# Tuning a nanobody against bacterial acyl carrier protein

The target, bacterial acyl carrier protein: MQDFPIEELYRIMSEVFMQYDFAFRPDMGAKDVPGWDSLNHSVLMMDIGNATGVDLSPEETAKLPSIGALHALILERMAQLG

The starting nanobody, numbered sequentially along its chain: EVQLVESGGGLVQPGGSLRLSCAASGRTDSIYFNGWFRQAPGKGRELVASIRVDSGRTYYPDSVEGRFTISRDNAKRMVYLQMNSLRAEDTAVYYCAAAVRRGSGSPSSYWGQGTQVTVSS

Predicted structure:
Amino acid sequence: MQDFPIEELYRIMSEVFMQYDFAFRPDMGAKDVPGWDSLNHSVLMMDIGNATGVDLSPEETAKLPSIGALHALILERMAQLG
Amino acid sequence: EVQLVESGGGLVQPGGSLRLSCAASGRTDSIYFNGWFRQAPGKGRELVASIRVDSGRTYYPDSVEGRFTISRDNAKRMVYLQMNSLRAEDTAVYYCAAAVRRGSGSPSSYWGQGTQVTVSS
């Protein structure tokens, strides 16, 4: 099983949103992160896929309430690749 | 700083094809991501194709995989969406989008005005 700590998700997010000094927290949603709009959400899903091999639907993941929920979904899908 | 103008929409029969075009102007050398989105009446806007400029890697949701193809022509500053085997459920306004990186600031997103695609017998 591949390891994907939430800190790796934060690193990907910092590159996508160009937020290099931003303190990400698991309870944050898209409204809490500067630059997180629908287009950059699609970029984020593509970059997560490149890093993990997991294909995530931008439409479905836009409904998630938080970064922590997104991270949990990534881990769940990585376990299914197995 | 970036303007996007879509064209190529129209009325087409089921099973038909259309090619949408997106002309980009302004500071287009900073575009790192292009996407095509669509919005049907009473629905949210959904991604139907995207391409990363540096790698050429593309993404398609299951609903259009194998039927839609995004491509770029850098010399003409154009992005295309080839839509084949069209279905009634593909009826929507289609939007071209670009993400632009500028130095250390947050990326900027730009959207076109949309072009209507209607699939009807």

All structures and effects on binding described here were computed, and none was tested by experiment.

## Trial 1: F33L/S55G/S109L

The combination F33L/S55G/S109L was predicted to be strongly deleterious. In the starting design, F33 in CDR1 rested against the target's helical residues L39, S42, V43 and M46. S109 in CDR3 hydrogen-bonded to target D37 and touched L39, while S55 in CDR2 had no stable partner. The variant could not be placed reliably on the target. Losing either the broad aromatic ring or the serine's bond could have contributed.

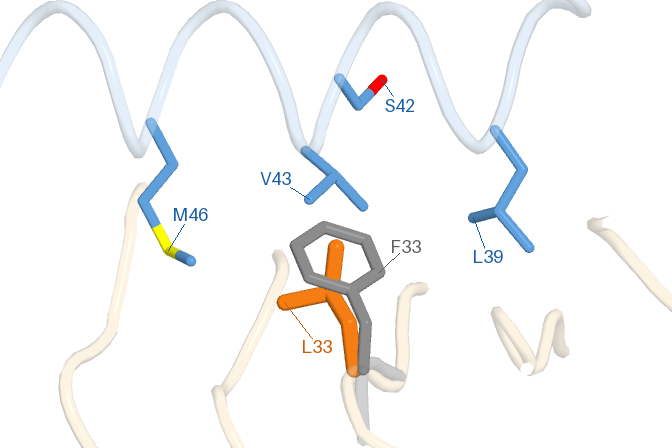
F33L overlaid on the parent's pose, with the old side chain gray, the new one orange, and target L39, S42, V43 and M46 blue. The close-ups each come from a single predicted structure, whose polar contacts are dashed; only those that persist from model to model count as bonds in the text.

## Trial 2: R102L

R102L was predicted to be beneficial, and this variant became the parent for the next trial. The CDR3 arginine had only grazed target M18, and the leucine made no consistent contact, so the contacts do not explain the gain.

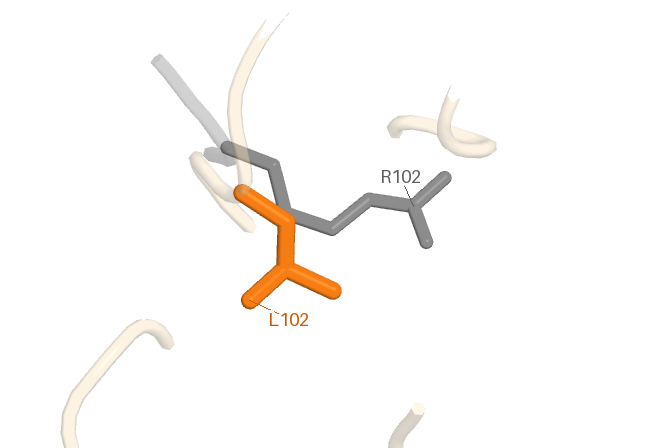
R102L, with no target residue near enough to draw.

## Trial 3: S106F

The prediction for S106F was deleterious, and the parent was kept. Its S106, in CDR3, had no stable partner, whereas the phenylalanine reached target Q19 and P34. Added contact did not make a better design, and the source of the cost was unclear.

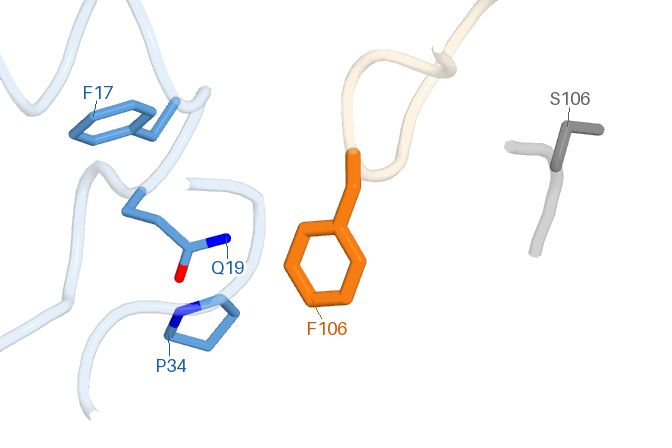
S106F with target F17, Q19 and P34, the parent overlaid on the new pose.

## Trial 4: F33V/R57Q/A99F

Together, F33V/R57Q/A99F were predicted to be strongly deleterious and were dropped. In the parent, F33 covered the target helix from L39 to M46, R57 in CDR2 lay against M46 and hydrogen-bonded to N50, and A99 in CDR3 touched L39. No dependable pose emerged for the variant. Valine may have left a gap and phenylalanine may have crowded the helix, but their effects cannot be separated from that of R57Q.

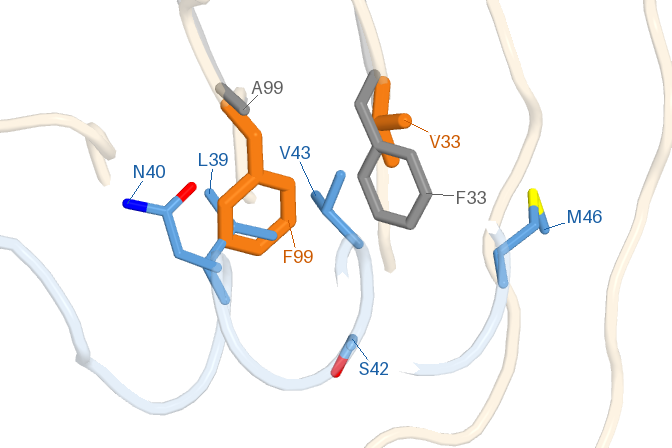
F33V/A99F overlaid on the parent's pose, with target L39, N40, S42, V43 and M46.

## Trial 5: S109D

S109D came out as deleterious in the prediction, leaving the parent in place. The aspartate still touched target L39, but the serine's hydrogen bond to target D37 gave way to neighboring negative charges. Replacing a hydrogen-bond donor with a group that repels D37 probably caused the loss.

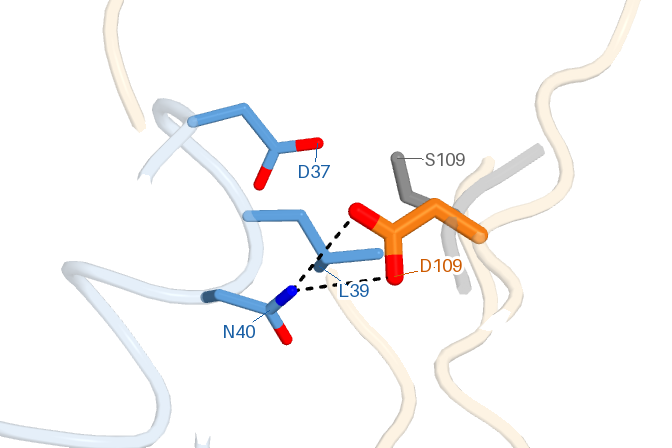
S109D beside target D37, L39 and N40.

## Trial 6: S55D

S55D was predicted to be deleterious and was not retained. The serine had made no lasting contact, and the aspartate only brushed target N50. Elsewhere, binder R101 gained a salt bridge to target D47, and binder E46 no longer sat near the like charge of target E59. Both changes look favorable, leaving the outcome unexplained.

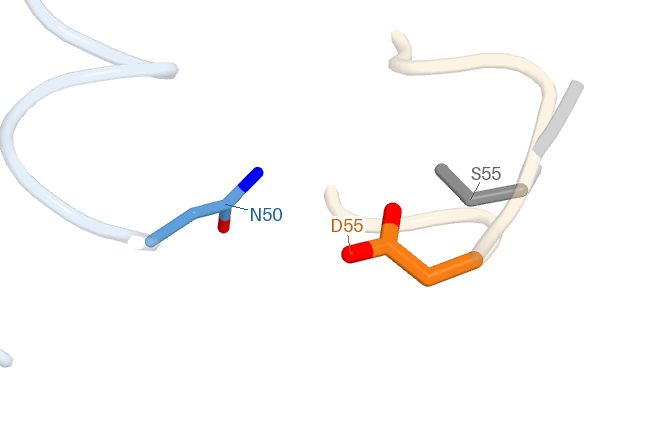
S55D beside target N50.

## Trial 7: S106F/S109K

Pairing S106F with S109K had a deleterious predicted effect, so the parent stayed. F106, like the serine, found no stable partner. K109 traded the bond to target D37 for hydrogen bonds to N40 and the V16 backbone, while lying along L39, N40 and V43. However, the nanobody shifted: its F33 and A99 lost target L39, and its R57 lost the bond to N50. Those losses may have outweighed the lysine's new contacts.

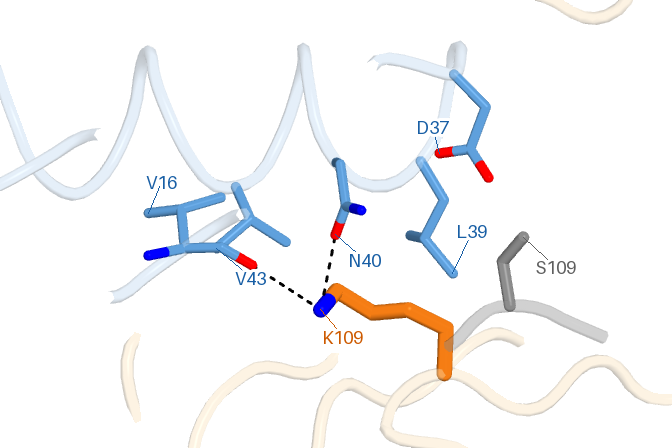
S109K among target V16, D37, L39, N40 and V43.

## Trial 8: S109L

On its own, S109L was predicted to be strongly deleterious and was discarded. The serine had bonded to target D37 beside L39, and the leucine variant had no reliable pose. Leucine's side chain cannot form hydrogen bonds, which suggests that this site needs a donor despite its hydrophobic neighbor. This swap could have been enough to sink trial 1.

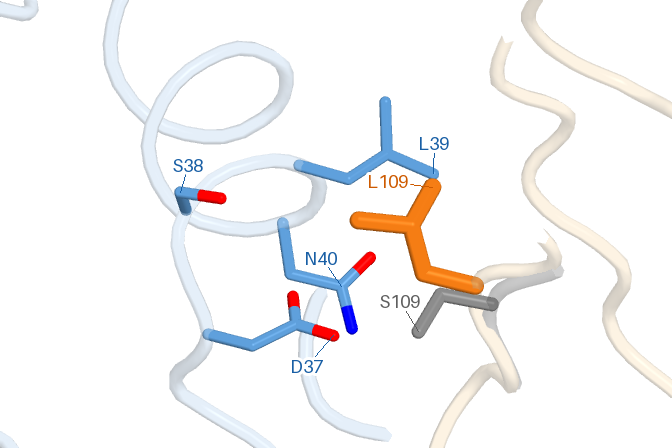
S109L overlaid on the parent's pose, with target D37, S38, L39 and N40.

## Trial 9: A99W

A strongly deleterious prediction ruled out A99W. The alanine's methyl group had nestled against target L39, and with tryptophan the complex could not be modeled confidently. The large indole ring probably did not fit, consistent with the result for the A99F combination in trial 4.

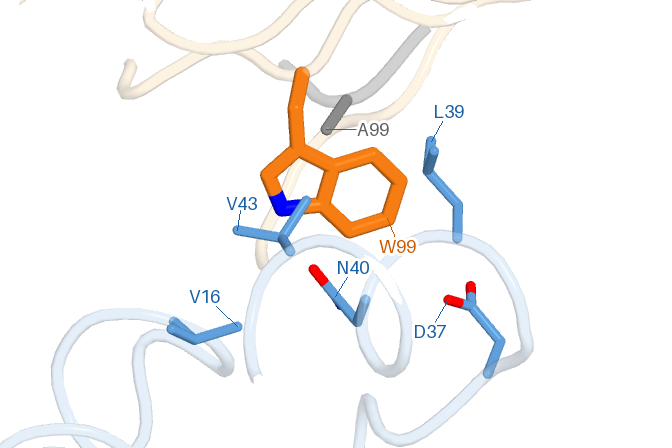
A99W with target V16, D37, L39, N40 and V43.

## Trial 10: R52D/R57P/S109K

R52D/R57P/S109K was predicted to be beneficial, and all three swaps joined R102L in the parent. In CDR2, D52 kept the arginine's contact with target M46 and added a hydrogen bond to N50, while P57 gave up R57's contacts with both. K109 again exchanged target D37 for bonds to N40 and the V16 backbone, and lay against L39 and V43. Lysine suits such a mixed site, with a hydrocarbon stem for packing and a tip that donates hydrogen bonds.

The pose shifted too. Binder Y32 reached target M46, Y59 bonded to S57, and the backbone of framework R45 bonded to S38. Binder E46 moved clear of target E59, though A99 lost L39. Since K109 also appeared in the deleterious trial 7, its value may depend on the accompanying swaps, and none can take sole credit.

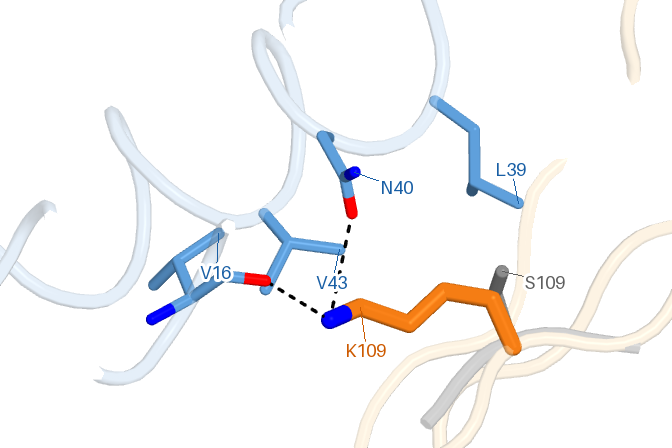
S109K with target V16, L39, N40 and V43, the parent overlaid on the new pose.

## Trial 11: R101Y/K109R

The predicted effect of R101Y/K109R was deleterious, and neither swap was kept. R101 in CDR3 had skimmed target D47, and the tyrosine found no steady partner. R109 preserved the bonds to target V16 and N40 but lost V43, and the bond from binder R45 to target S38 disappeared. Arginine may fit less snugly than lysine, although R101Y could share the blame.

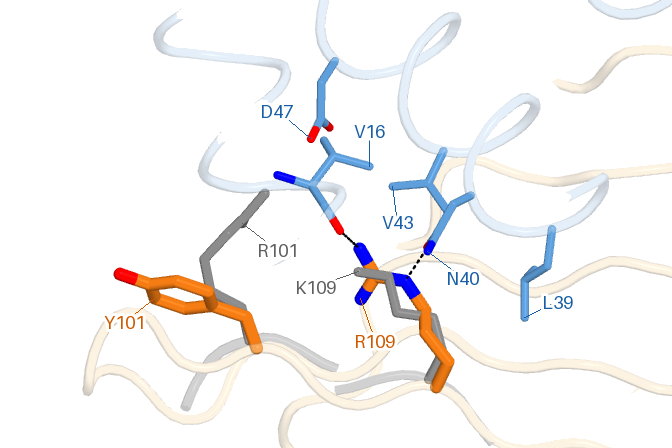
R101Y/K109R with target V16, L39, N40, V43 and D47.

## Trial 12: Y32I/R101N

Y32I/R101N was predicted to be strongly deleterious, so the parent stood. Y32 in CDR1 had covered target V43 and M46, whereas R101 had only marginal contact with D47. The variant gave no trustworthy pose. Removal of the aromatic ring seems the likelier cause, though it was not tested alone.

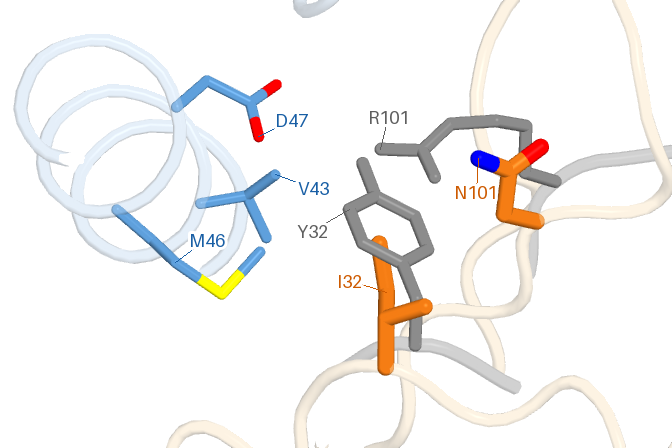
Y32I/R101N with target V43, M46 and D47.

## Trial 13: Y110F

Y110F was predicted to be roughly neutral and was not carried forward. Both rings only grazed target L39 from CDR3, suggesting that the tyrosine's hydroxyl contributed little.

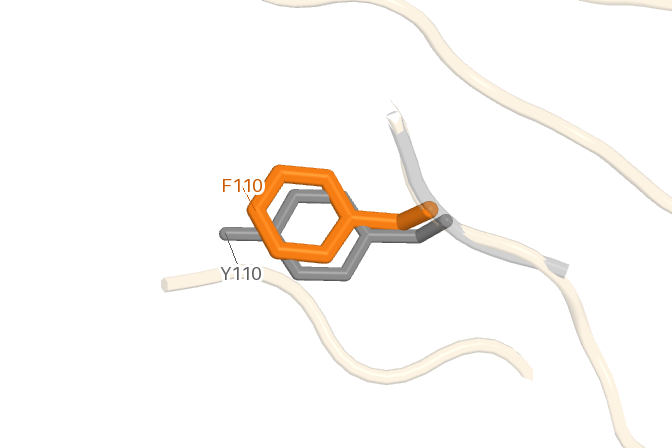
Y110F, with no target residue close enough to show.

## Trial 14: P57K/S106F

A beneficial prediction made P57K/S106F the new parent. Where proline had lacked a partner, K57 formed a salt bridge with D55 in a target loop. F106 merely brushed target M18, as the serine had. The new charge pair is the more plausible source of the gain, especially as S106F was deleterious in an earlier parent, but P57K was never isolated.

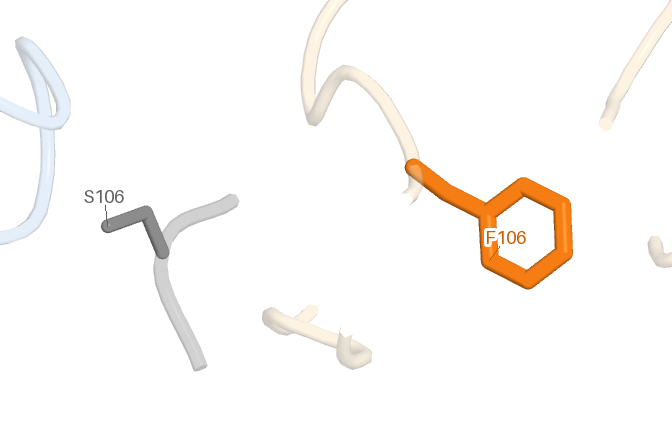
S106F with the parent overlaid on the new pose and no target residue near enough to draw.

## Trial 15: Y32M/Y59Q/Y110L

The swaps Y32M/Y59Q/Y110L were predicted to be strongly deleterious and were set aside. In this parent, Y32 lay across target V43, M46 and D47 and hydrogen-bonded to D47. Y59 in CDR2 rested on target S57 and P58 and bonded to S57, while Y110 hardly reached L39. The variant's placement was uncertain. Positions 32 and 59 probably had the most to lose, since each used tyrosine for both packing and hydrogen bonding.

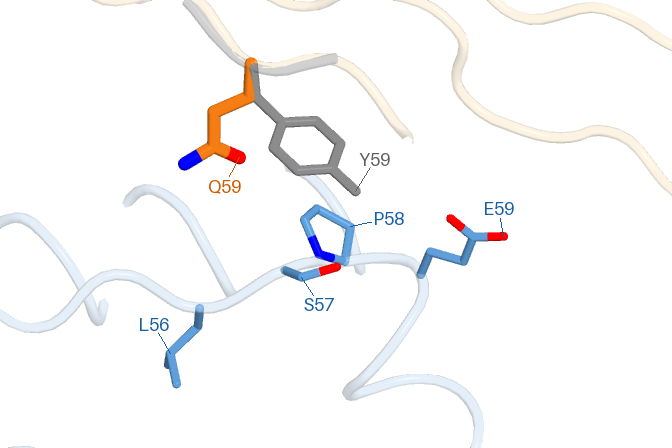
Y59Q overlaid on the parent's pose, with target L56, S57, P58 and E59.

## Trial 16: Y32V/Y59W

For Y32V/Y59W, the prediction was strongly deleterious, and the parent was retained. Of the tyrosine's broad footprint, V32 kept only a glancing contact with target M46. W59 spread over target S57, P58 and E59 but lost the bond to S57. Binder E46 again approached the like-charged target E59, and binder A99 lost target V43. A new salt bridge from binder R101 to target D47 apparently could not compensate.

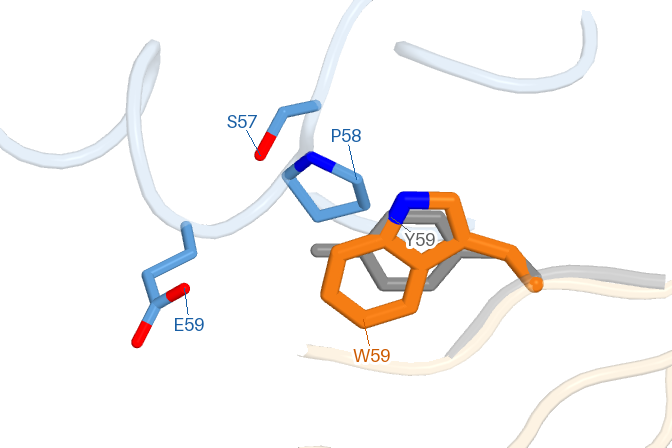
Y59W against target S57, P58 and E59.

## Trial 17: Y32W/F106Y

Y32W/F106Y was predicted to be deleterious and was not adopted. W32 still covered target V43, M46 and D47 but lacked the hydrogen bond to D47, while position 106 continued to skim M18. Binder F33 lost target L39, and binder R101 gained the D47 salt bridge. The penalty was milder than in the nonaromatic variants at position 32, hinting that a ring preserves part of tyrosine's role, though all of these carried other swaps.

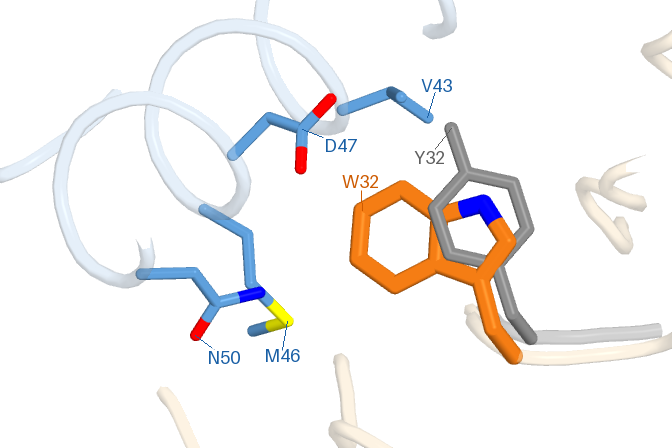
Y32W with target V43, M46, D47 and N50.

## The final design

The best design came from trial 14 and was predicted to be far better than the start, with a confidently modeled interface. It carried R52D/R57K/R102L/S106F/S109K.

Its sequence: EVQLVESGGGLVQPGGSLRLSCAASGRTDSIYFNGWFRQAPGKGRELVASIDVDSGKTYYPDSVEGRFTISRDNAKRMVYLQMNSLRAEDTAVYYCAAAVRLGSGFPSKYWGQGTQVTVSS

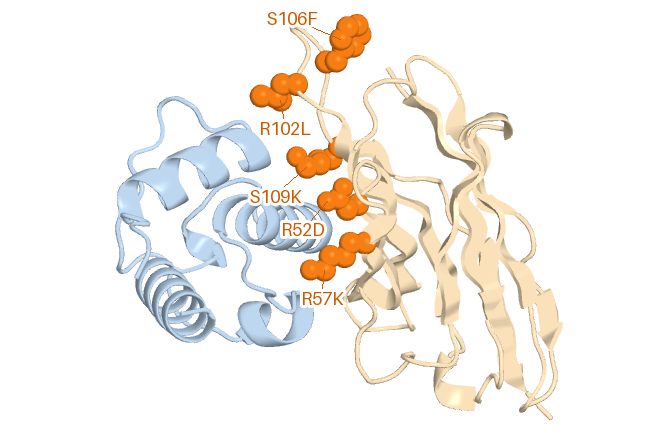
The whole final complex, with the target pale blue, the binder pale orange, and side chains that differ from the start as orange spheres.

## What this target wants from a binder

The predictions favor aromatic cover for the target's hydrophobic helix face at L39, V43 and M46. Binder F33 and Y32 supplied it, with framework F37 and W111 closing around L39 and the small A97 and A99 fitting close to the helix. Nearby, binder L47 and Y59 covered target P58. Tyrosine appears preferred at 32 and 59, where it also bonded to target D47 and S57.

Around that core, the predictions favor matched polar partners: lysine at 109 for target N40 and the V16 backbone, aspartate at 52 for target N50, and lysine at 57 for target D55. These arrived in combinations, so their individual worth is uncertain. Leucine at 102 was also favored, without an evident contact.

The predictions argue against leucine or a negative charge at 109, bulk at 99 and, on evidence from combined swaps, removing the rings at 32, 33 or 59. They also caution against judging a swap by a single new contact, since the salt bridge from binder R101 to target D47 repeatedly appeared in designs predicted to be worse.